The starting design was a 120-residue nanobody (VHH) modelled against N-acetylglutamate synthase from Actinomycetes, where it lay across several strands and their adjoining loops. All structures and binding outcomes here were predicted by computation, and none was measured.

Target sequence: MARSLDGLVLVPVADQAPGQVGTRTRFTYHEKDGEIWAGYAGGDVVRGHLVGTREGDRLDFRYVQLKRDGTTSSGHCVSTVVELPDGRVRLEESWEWESQPGSGTSVVEQVTEHDS

Starting design: EVQLVESGGGLVQPGGSLTLSCAASGFTVSKYGMAWYRQAPGKKRELVAGIGIFGLLYYDDSVKGRFTISRDNAKNSVYLQMNSLRAEDTAVYYCARYVGSPLSPQRLVWGQGTLVTVSS

Structure prediction before any mutation:
């Protein structure tokens, strides 16, 4: 079982160049007693929020977000928590919009000092 | 290589039925959102029906109650059952796979399309 998510900052890593600091959406995760939540912003996301549960290394949550064009959307995500060899956390996400069509997979990873 | 191959299009009378098939290769269809789009002459490609990774279904209002999207994971395929067809349903129908993340603009991988003509 990978470490607690509480206080961790994660960023998308798929399709990202290493030097794109400040253009990536940043997730600040919290965890308590099997409950998880996060606020996120950056890139096209003005404000986002997710809330859900953790059982073992599995997260199951709903999210809602406001984008720069003023649109809102919401969805459902199931993530697997993975601990990387260097000790950072990686989330392997399966997501599906509930407010509109679309679903897929994505990856976020705990930032390094240079990412912040 | 990711490929989507549509089949089952043809000429049908108003009120008739067709089943479109989309055979996928290079990926597992159950791990992605899949959709059917259509494009009539002179119009942009429009979403017709979708099926999400967790099974959530979407239908355009113009096809609700007449069309049914389904997925067969054993055959790695997606289907569109089209009933009570109307002349307005005449279009090239495309199978599509959703790609990307909810943080970015939506992207799709397309099949080659199959023509459906509804005419008396």
């Amino acid at each position: 079982m990978a470490r607690s998510l509480d206080g961790l900052v994660l960023v998308p890593v798929a399709d990202q160049a290493p030097g794109q600091v400040g253009t990536r959406t940043r997730f600040t995760y919290h965890e308590k007693d099997g409950e998880i939540w996060a606020g996120y912003a950056g890139g096209d996301v003005v404000r986002g929020h997710l809330v859900g549960t953790r059982e073992g290394d599995r997260l199951d949550f709903r999210y809602v977000q406001l984008k720069r064009d003023g649109t809102t959307s919401s969805g459902h995500c199931v993530s697997t928590v993975v601990e990387l060899p260097d000790g950072r956390v990686r989330l392997e996400e399966s997501w599906e919009w509930e407010s509109q069509p679309g679903s897929g997979t994505s990856v976020v990873e705990q930032v390094t000092e240079h990412d912040s | 290589e990711v490929q989507l191959v549509e089949s089952g299009g043809g000429l049908v009378q108003p009120g008739g039925s067709l089943t479109l098939s989309c055979a996928a290769s290079g990926f597992t269809v159950s791990k992605y959102g899949m959709a059917w789009y259509r494009q009539a002459p002179g119009k942009k490609r429009e979403l017709v029906a979708g099926i999400g990774i967790f099974g959530l279904l979407y239908y355009d209002d113009s096809v609700k109650g007449r069309f049914t999207i389904s997925r067969d994971n054993a055959k790695n395929s997606v289907y569109l059952q089209m009933n009570s067809l109307r002349a307005e349903d005449t279009a090239v129908y495309y199978c599509a796979r959703y790609v990307g993340s909810p943080l970015s603009p939506q992207r799709l991988v397309w099949g080659q399309g199959t023509l459906v003509t509804v005419s008396s």

Residues are numbered sequentially along each chain, not by an antibody scheme. The binder's CDR2 met the target strand around E96, with binder F54 reaching target H76 and V78. In CDR3, binder P102 and L103 sat among the target aromatics F27, Y40, Y63, W95 and W97. Binder L47, Y58 and Y98 surrounded target P101, and binder G33 in CDR1 made a backbone hydrogen bond to target S103.

## Design 1: G52→Y/Y58→V

Binder G52 had only grazed target E96 and S103, while Y58 rested on target P101. The modelled interaction got weaker than at the start. The variant could not be placed reliably, leaving the cause open.

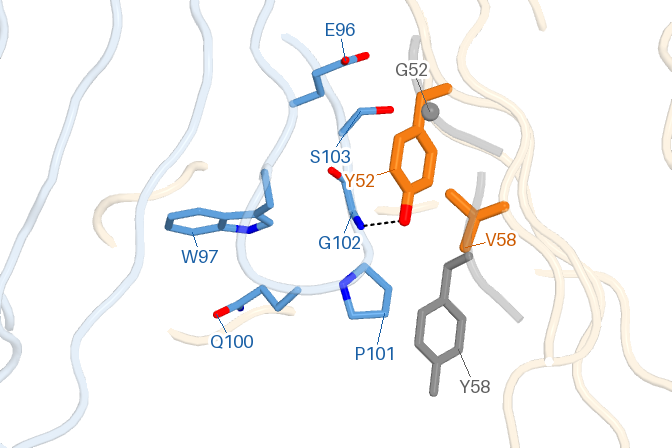
G52→Y/Y58→V near target E96, P101 and S103, with old side chains gray, new ones orange and target residues blue. In every panel, a dashed line is a polar contact in that particular model; the description keeps to bonds found in a majority of the models.

## Design 2: F54→Q

Binder F54 lay against target H76, V78 and S94 through E96, with a backbone hydrogen bond to E96. Glutamine was computed to be unfavorable. No dependable structure emerged, but a polar amide may have suited this partly nonpolar patch poorly.

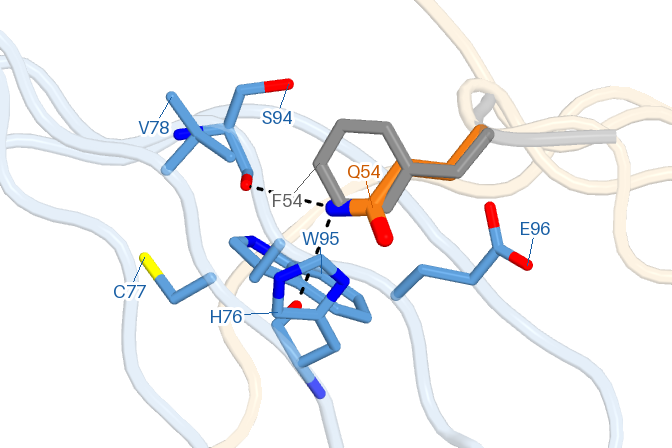
F54→Q beside target H76, V78 and E96.

## Design 3: F54→Y

This edit added a hydroxyl to the same ring, beside target H76 and V78. The modelled interaction weakened, and the start remained the running best. Placement was uncertain, though the patch may have disfavored extra length or polarity.

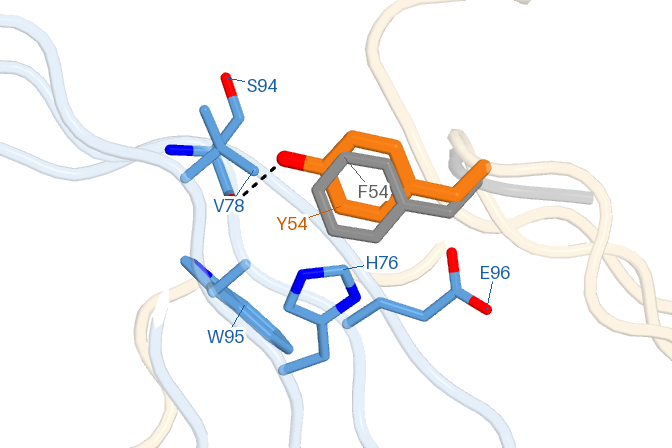
F54→Y beside target H76, V78 and S94.

## Design 4: I53→V/F54→L

Binder I53 touched target S103 and made backbone hydrogen bonds to it and E96, while F54 covered the target's V78 patch. The modelled interaction got stronger, and both edits entered the running best. V53 contacted target S94 and G104, keeping the S103 bond. L54 kept the bond to target E96 and exchanged contact with W95 for C77. Binder G33 now bonded to target S103 backbone to backbone. Smaller nonpolar side chains may have seated the loop better, though neither edit was isolated.

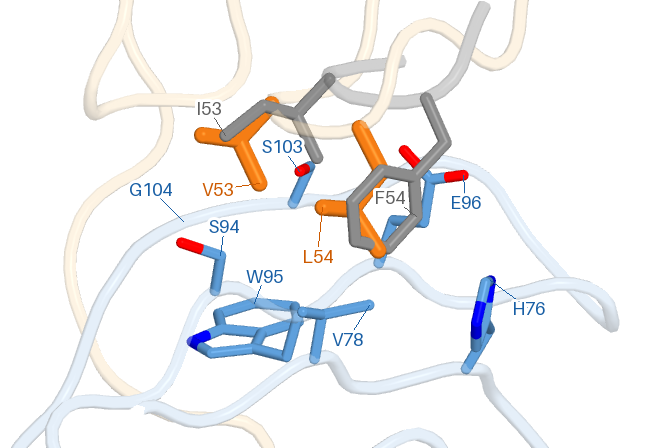
I53→V/F54→L with target V78, S94, E96 and G104.

## Design 5: V53→I/Y98→L

Binder V53 sat against target S94 and G104, and Y98 against target P101 and G102. The pair was computed to be strongly unfavorable and gave no reliable structure. Since the start had accommodated I53, losing the aromatic ring was the likelier cause.

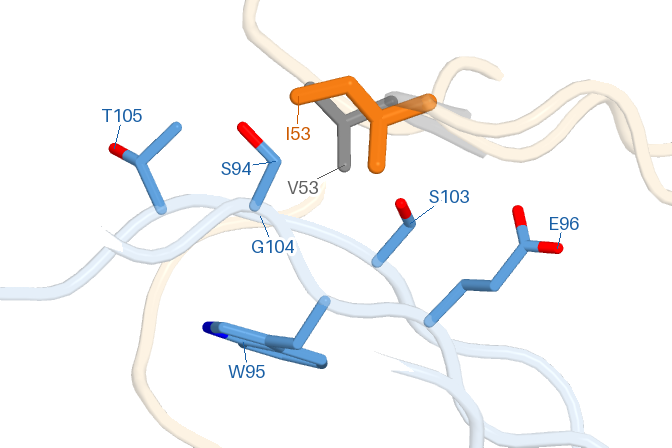
V53→I near target S94, S103 and G104.

## Design 6: G33→Y/V53→M

Binder G33 and V53 both made backbone hydrogen bonds to target S103. With both enlarged, the modelled interaction became much weaker. The new contacts were uncertain, but the bulk may have held the backbones apart.

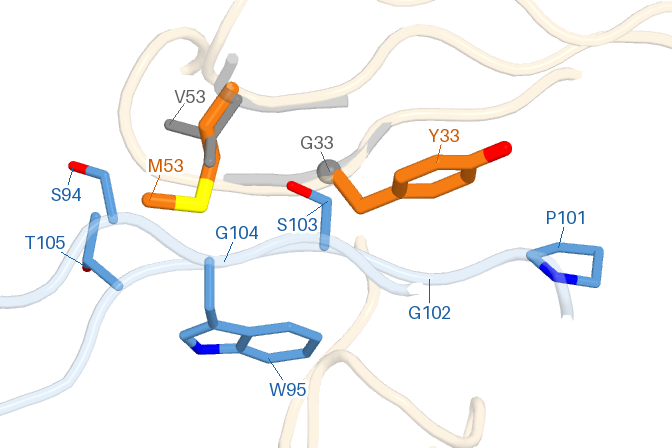
G33→Y/V53→M laid onto the earlier design's pose, near target S94, S103 and G104.

## Design 7: Y98→L/P102→E

Binder Y98 covered target P101 and G102. P102 touched target Y63, W95 and W97, with backbone hydrogen bonds to Q65 and K67. A far weaker modelled interaction followed, without a trustworthy placement. Either losing the ring or bringing a negative charge near target E93 could have contributed.

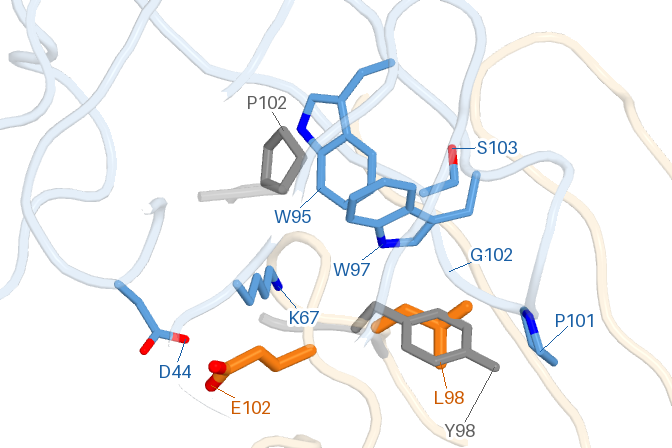
Y98→L/P102→E laid onto the earlier design's pose, near target K67, W95 and P101.

## Design 8: L54→T/P102→W

Binder L54 occupied the target's V78 patch, and P102 its aromatic cluster. These edits were computed to be very unfavorable. T54 made only a hydrogen bond to target E96, and binder L56 lost contact with target E98. W102 contacted target F27, Y40, F61, Y63 and W95 and hydrogen-bonded to E93. Lost CDR2 packing may have outweighed these contacts, or tryptophan may have been too bulky.

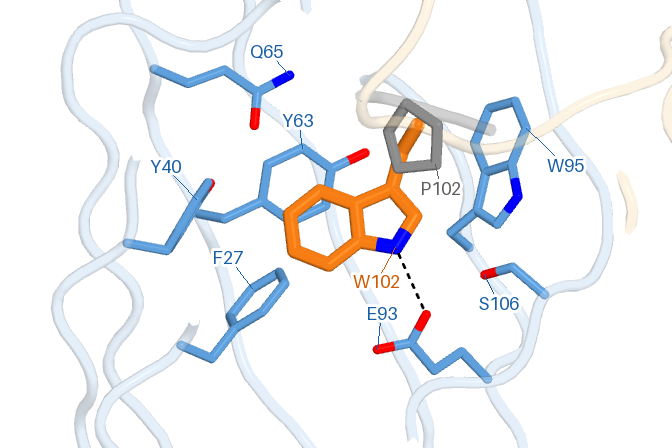
P102→W among target F27, Y40, Y63, E93 and W95.

## Design 9: S101→T

Binder S101 made only glancing contact with target W95. Threonine strengthened the modelled interaction and was carried into the running best. T101 rested against target S106, suggesting that its added methyl group improved the local fit.

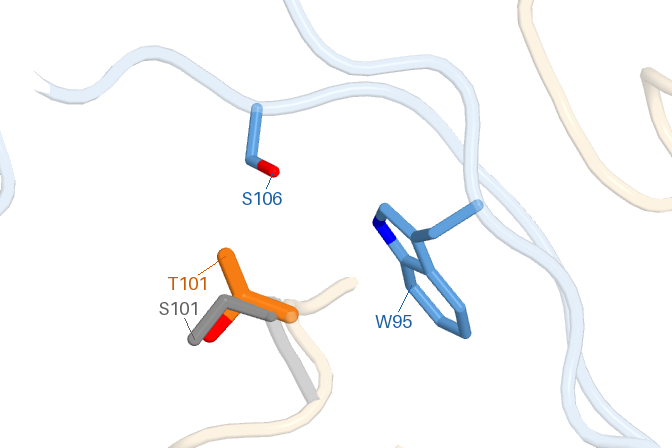
S101→T beside target W95 and S106.

## Design 10: Y98→N

The ring of binder Y98 lay over target P101 and G102. Replacing it made the modelled interaction far weaker. N98 hydrogen-bonded to the backbone of target S103, which apparently could not compensate for losing a flat ring against proline and glycine.

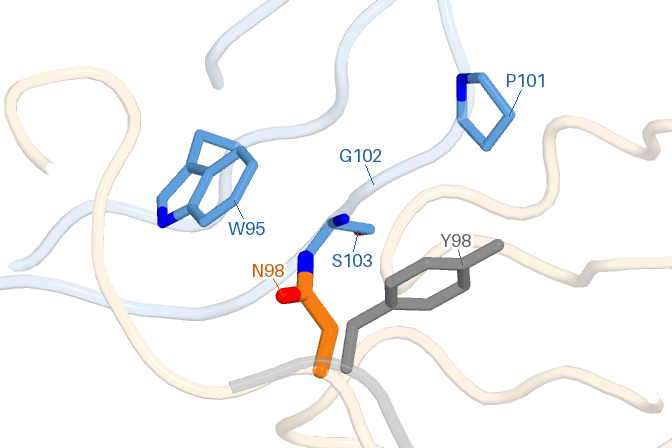
Y98→N beside target P101, G102 and S103.

## Design 11: G52→K/Y98→N

Binder G52 sat close to target E96 and S103, and Y98 on the target's P101 loop. The combination was computed to be highly unfavorable, and its geometry was unresolved. Y98→N had been costly alone, so the lysine's effect could not be judged.

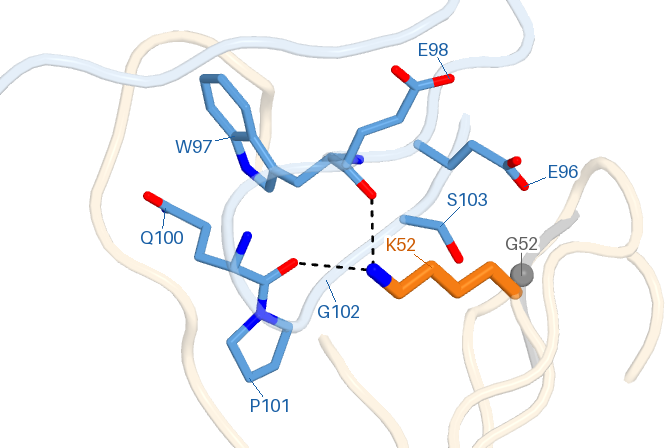
G52→K near target E96, E98 and S103.

## Design 12: Y58→R/P102→R

In the running best, binder Y58 had no consistent target contact, while P102 touched target Y63, W95 and W97. The two arginines were computed to be favorable, and both were kept. R58 lay along target Q100 and P101 and hydrogen-bonded to the backbone of target E98 and Q100. R102 formed a salt bridge with target E93, a hydrogen bond to Y40 and backbone bonds to Q65 and W97, while contacting F61, Y63 and W95. Arginine plausibly suited an aromatic pocket containing an acidic residue, but the gain could not be assigned to either edit.

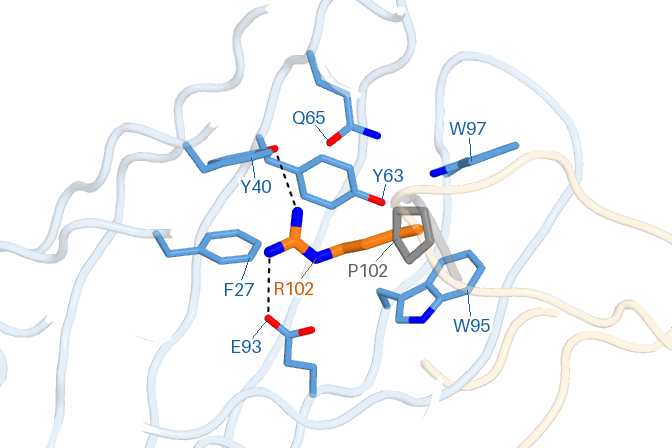
P102→R among target Y40, Y63, E93 and W95.

## Design 13: T101→H/R102→Y

Binder T101 now only brushed target D15, W95 and W97, and R102 paired with target E93. The modelled interaction was essentially unchanged, so the running best stood. H101 touched target S106, and Y102 sat among the target aromatics and hydrogen-bonded to E93. Binder K31 and V53 gained backbone bonds to target T105 and E96, respectively. Together these contacts may have offset the lost salt bridge.

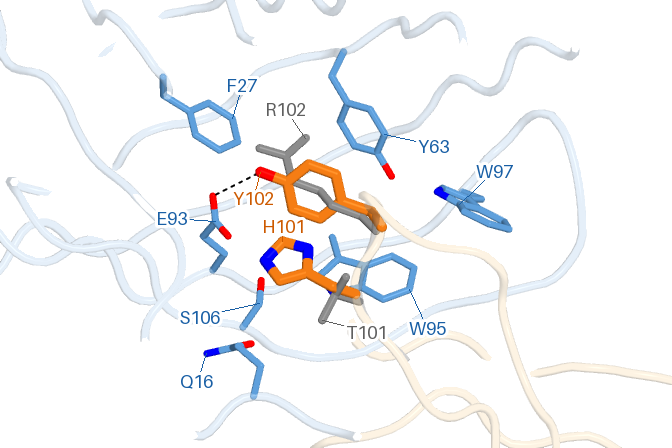
T101→H/R102→Y with target Y63, E93, W95 and S106.

## Design 14: L56→K

Binder L56 leaned on target E96 and E98, with a backbone hydrogen bond to E96. Lysine was computed to be about neutral and was not kept. It retained the backbone bond but lost the packing and formed no salt bridge, suggesting that the backbone mattered most here.

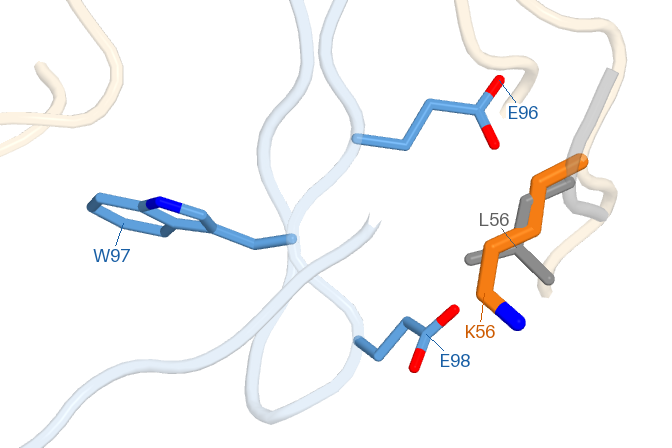
L56→K beside target E96, W97 and E98.

## Design 15: V53→Y

Binder V53 fitted against target S94, W95 and G104. The modelled interaction weakened sharply with tyrosine. No reliable arrangement was obtained, but the ring was probably too large for this space.

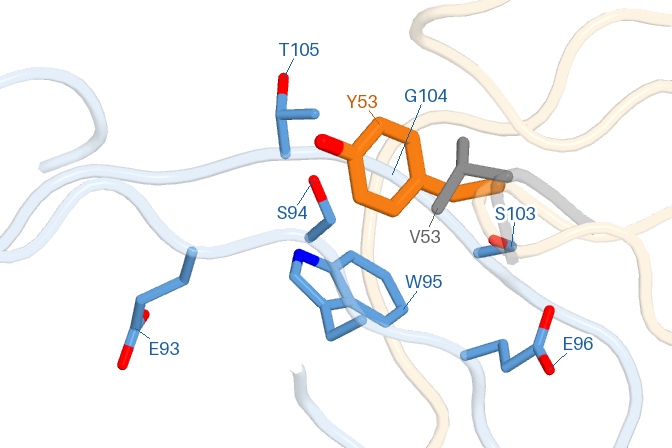
V53→Y laid onto the earlier design's pose, near target S94, W95 and G104.

## Design 16: Y98→F/Q106→S

Binder Y98 contacted target P101 and G102, and Q106 contacted target W95, W97 and G102. Little changed in the modelled interaction, and neither edit was retained. F98 preserved the ring contacts, whereas binder S106 scarcely reached the target, implying that the glutamine's packing contributed little.

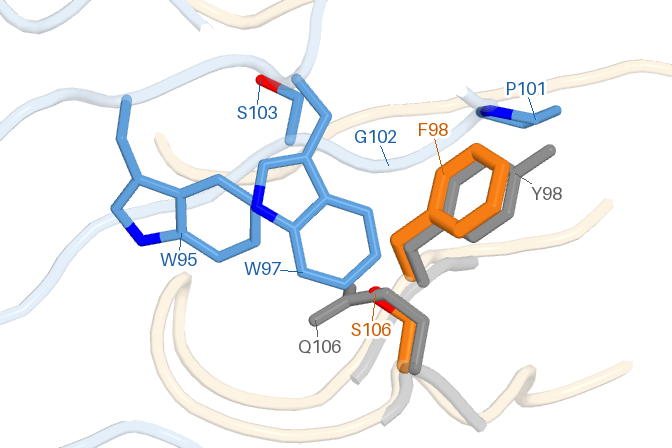
Y98→F/Q106→S near target W95, W97, P101 and G102.

## Design 17: G33→K/L103→I

Binder G33 bonded to the backbone of target S103, and L103 nestled among target T25, F27, Y40 and V45. The computed effect was strongly unfavorable, with no dependable placement. Crowding by lysine was a plausible cause, although isoleucine's different branching could also have mattered.

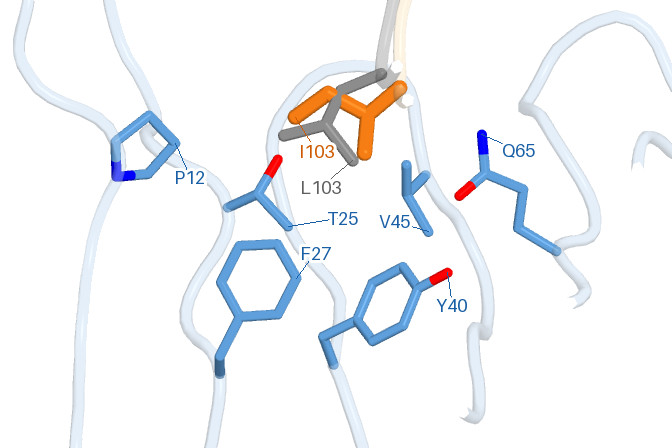
L103→I among target T25, F27, Y40 and V45.

## Design 18: Y98→F

This edit removed only the hydroxyl from the binder ring covering target P101 and G102. The modelled interaction held about level, and tyrosine stayed. F98 made the same contacts, so the ring appeared to be the important feature.

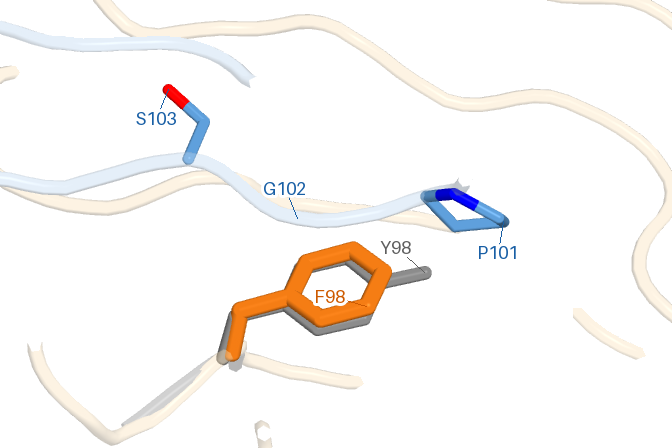
Y98→F beside target P101, G102 and S103.

## Design 19: G52→Y/Q106→Y

Binder G52 skimmed target E96 and S103, while Q106 rested on target W95, W97 and G102. The modelled interaction got weaker. Y52 contacted target E96 and P101 through S103, hydrogen-bonding to the G102 backbone. Y106 touched only target P101, which binder R58 no longer contacted. The added rings may have displaced better contacts, though their effects were not separated.

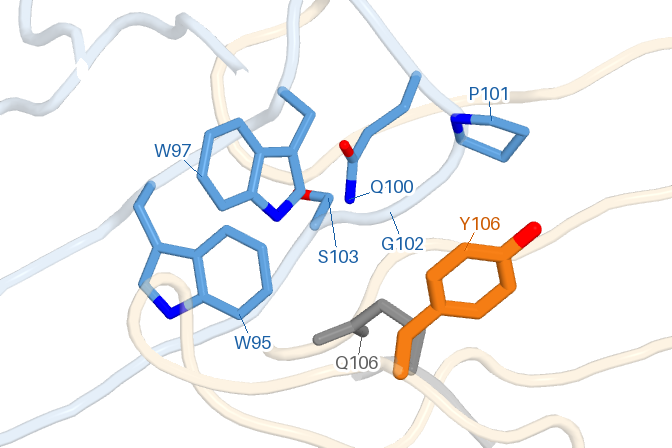
Q106→Y near target W95, W97 and P101.

## The final design and the target's preferences

Design 12 was the best overall. It carried I53→V/F54→L/Y58→R/S101→T/P102→R, its interface was confidently predicted, and its modelled interaction was far stronger than that of the start.

Final design: EVQLVESGGGLVQPGGSLTLSCAASGFTVSKYGMAWYRQAPGKKRELVAGIGVLGLLRYDDSVKGRFTISRDNAKNSVYLQMNSLRAEDTAVYYCARYVGTRLSPQRLVWGQGTLVTVSS

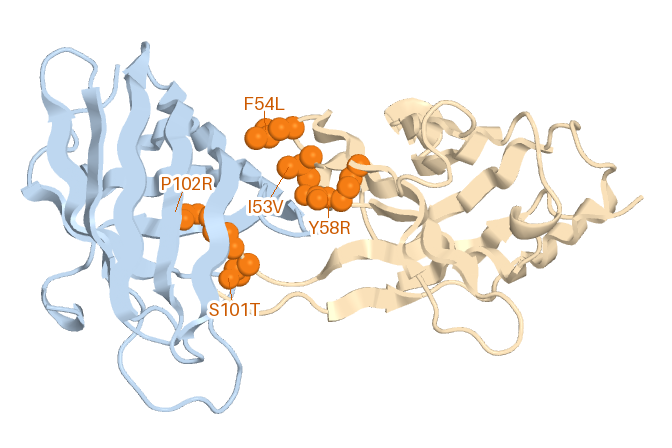
The whole final complex, with the target pale blue, the binder pale orange and side chains that differ from the start as orange spheres.

The predictions favored a binder that brought its backbone close to target E96 and S103, using glycine at binder positions 33 and 52 and compact nonpolar side chains at 53 and 54. Binder position 98 called for an aromatic ring, tyrosine or phenylalanine, over target P101 and G102, with binder R58 reaching the backbone of the same loop. In the target's aromatic pocket, the preferred residue at binder 102 both packed and bonded to target E93: arginine, or tyrosine when accompanied by binder H101. Binder L103 covered the neighboring nonpolar surface, and threonine was favored over serine at 101. Binder positions 56 and 106 were more forgiving, accepting lysine and serine, respectively.

The predictions disfavored glutamine or tyrosine at binder 54, a bulky ring at 53 and loss of the ring at 98. Every design that replaced binder G33 or G52 was also computed to be unfavorable, although each carried a second edit, so the case for keeping those glycines was less direct.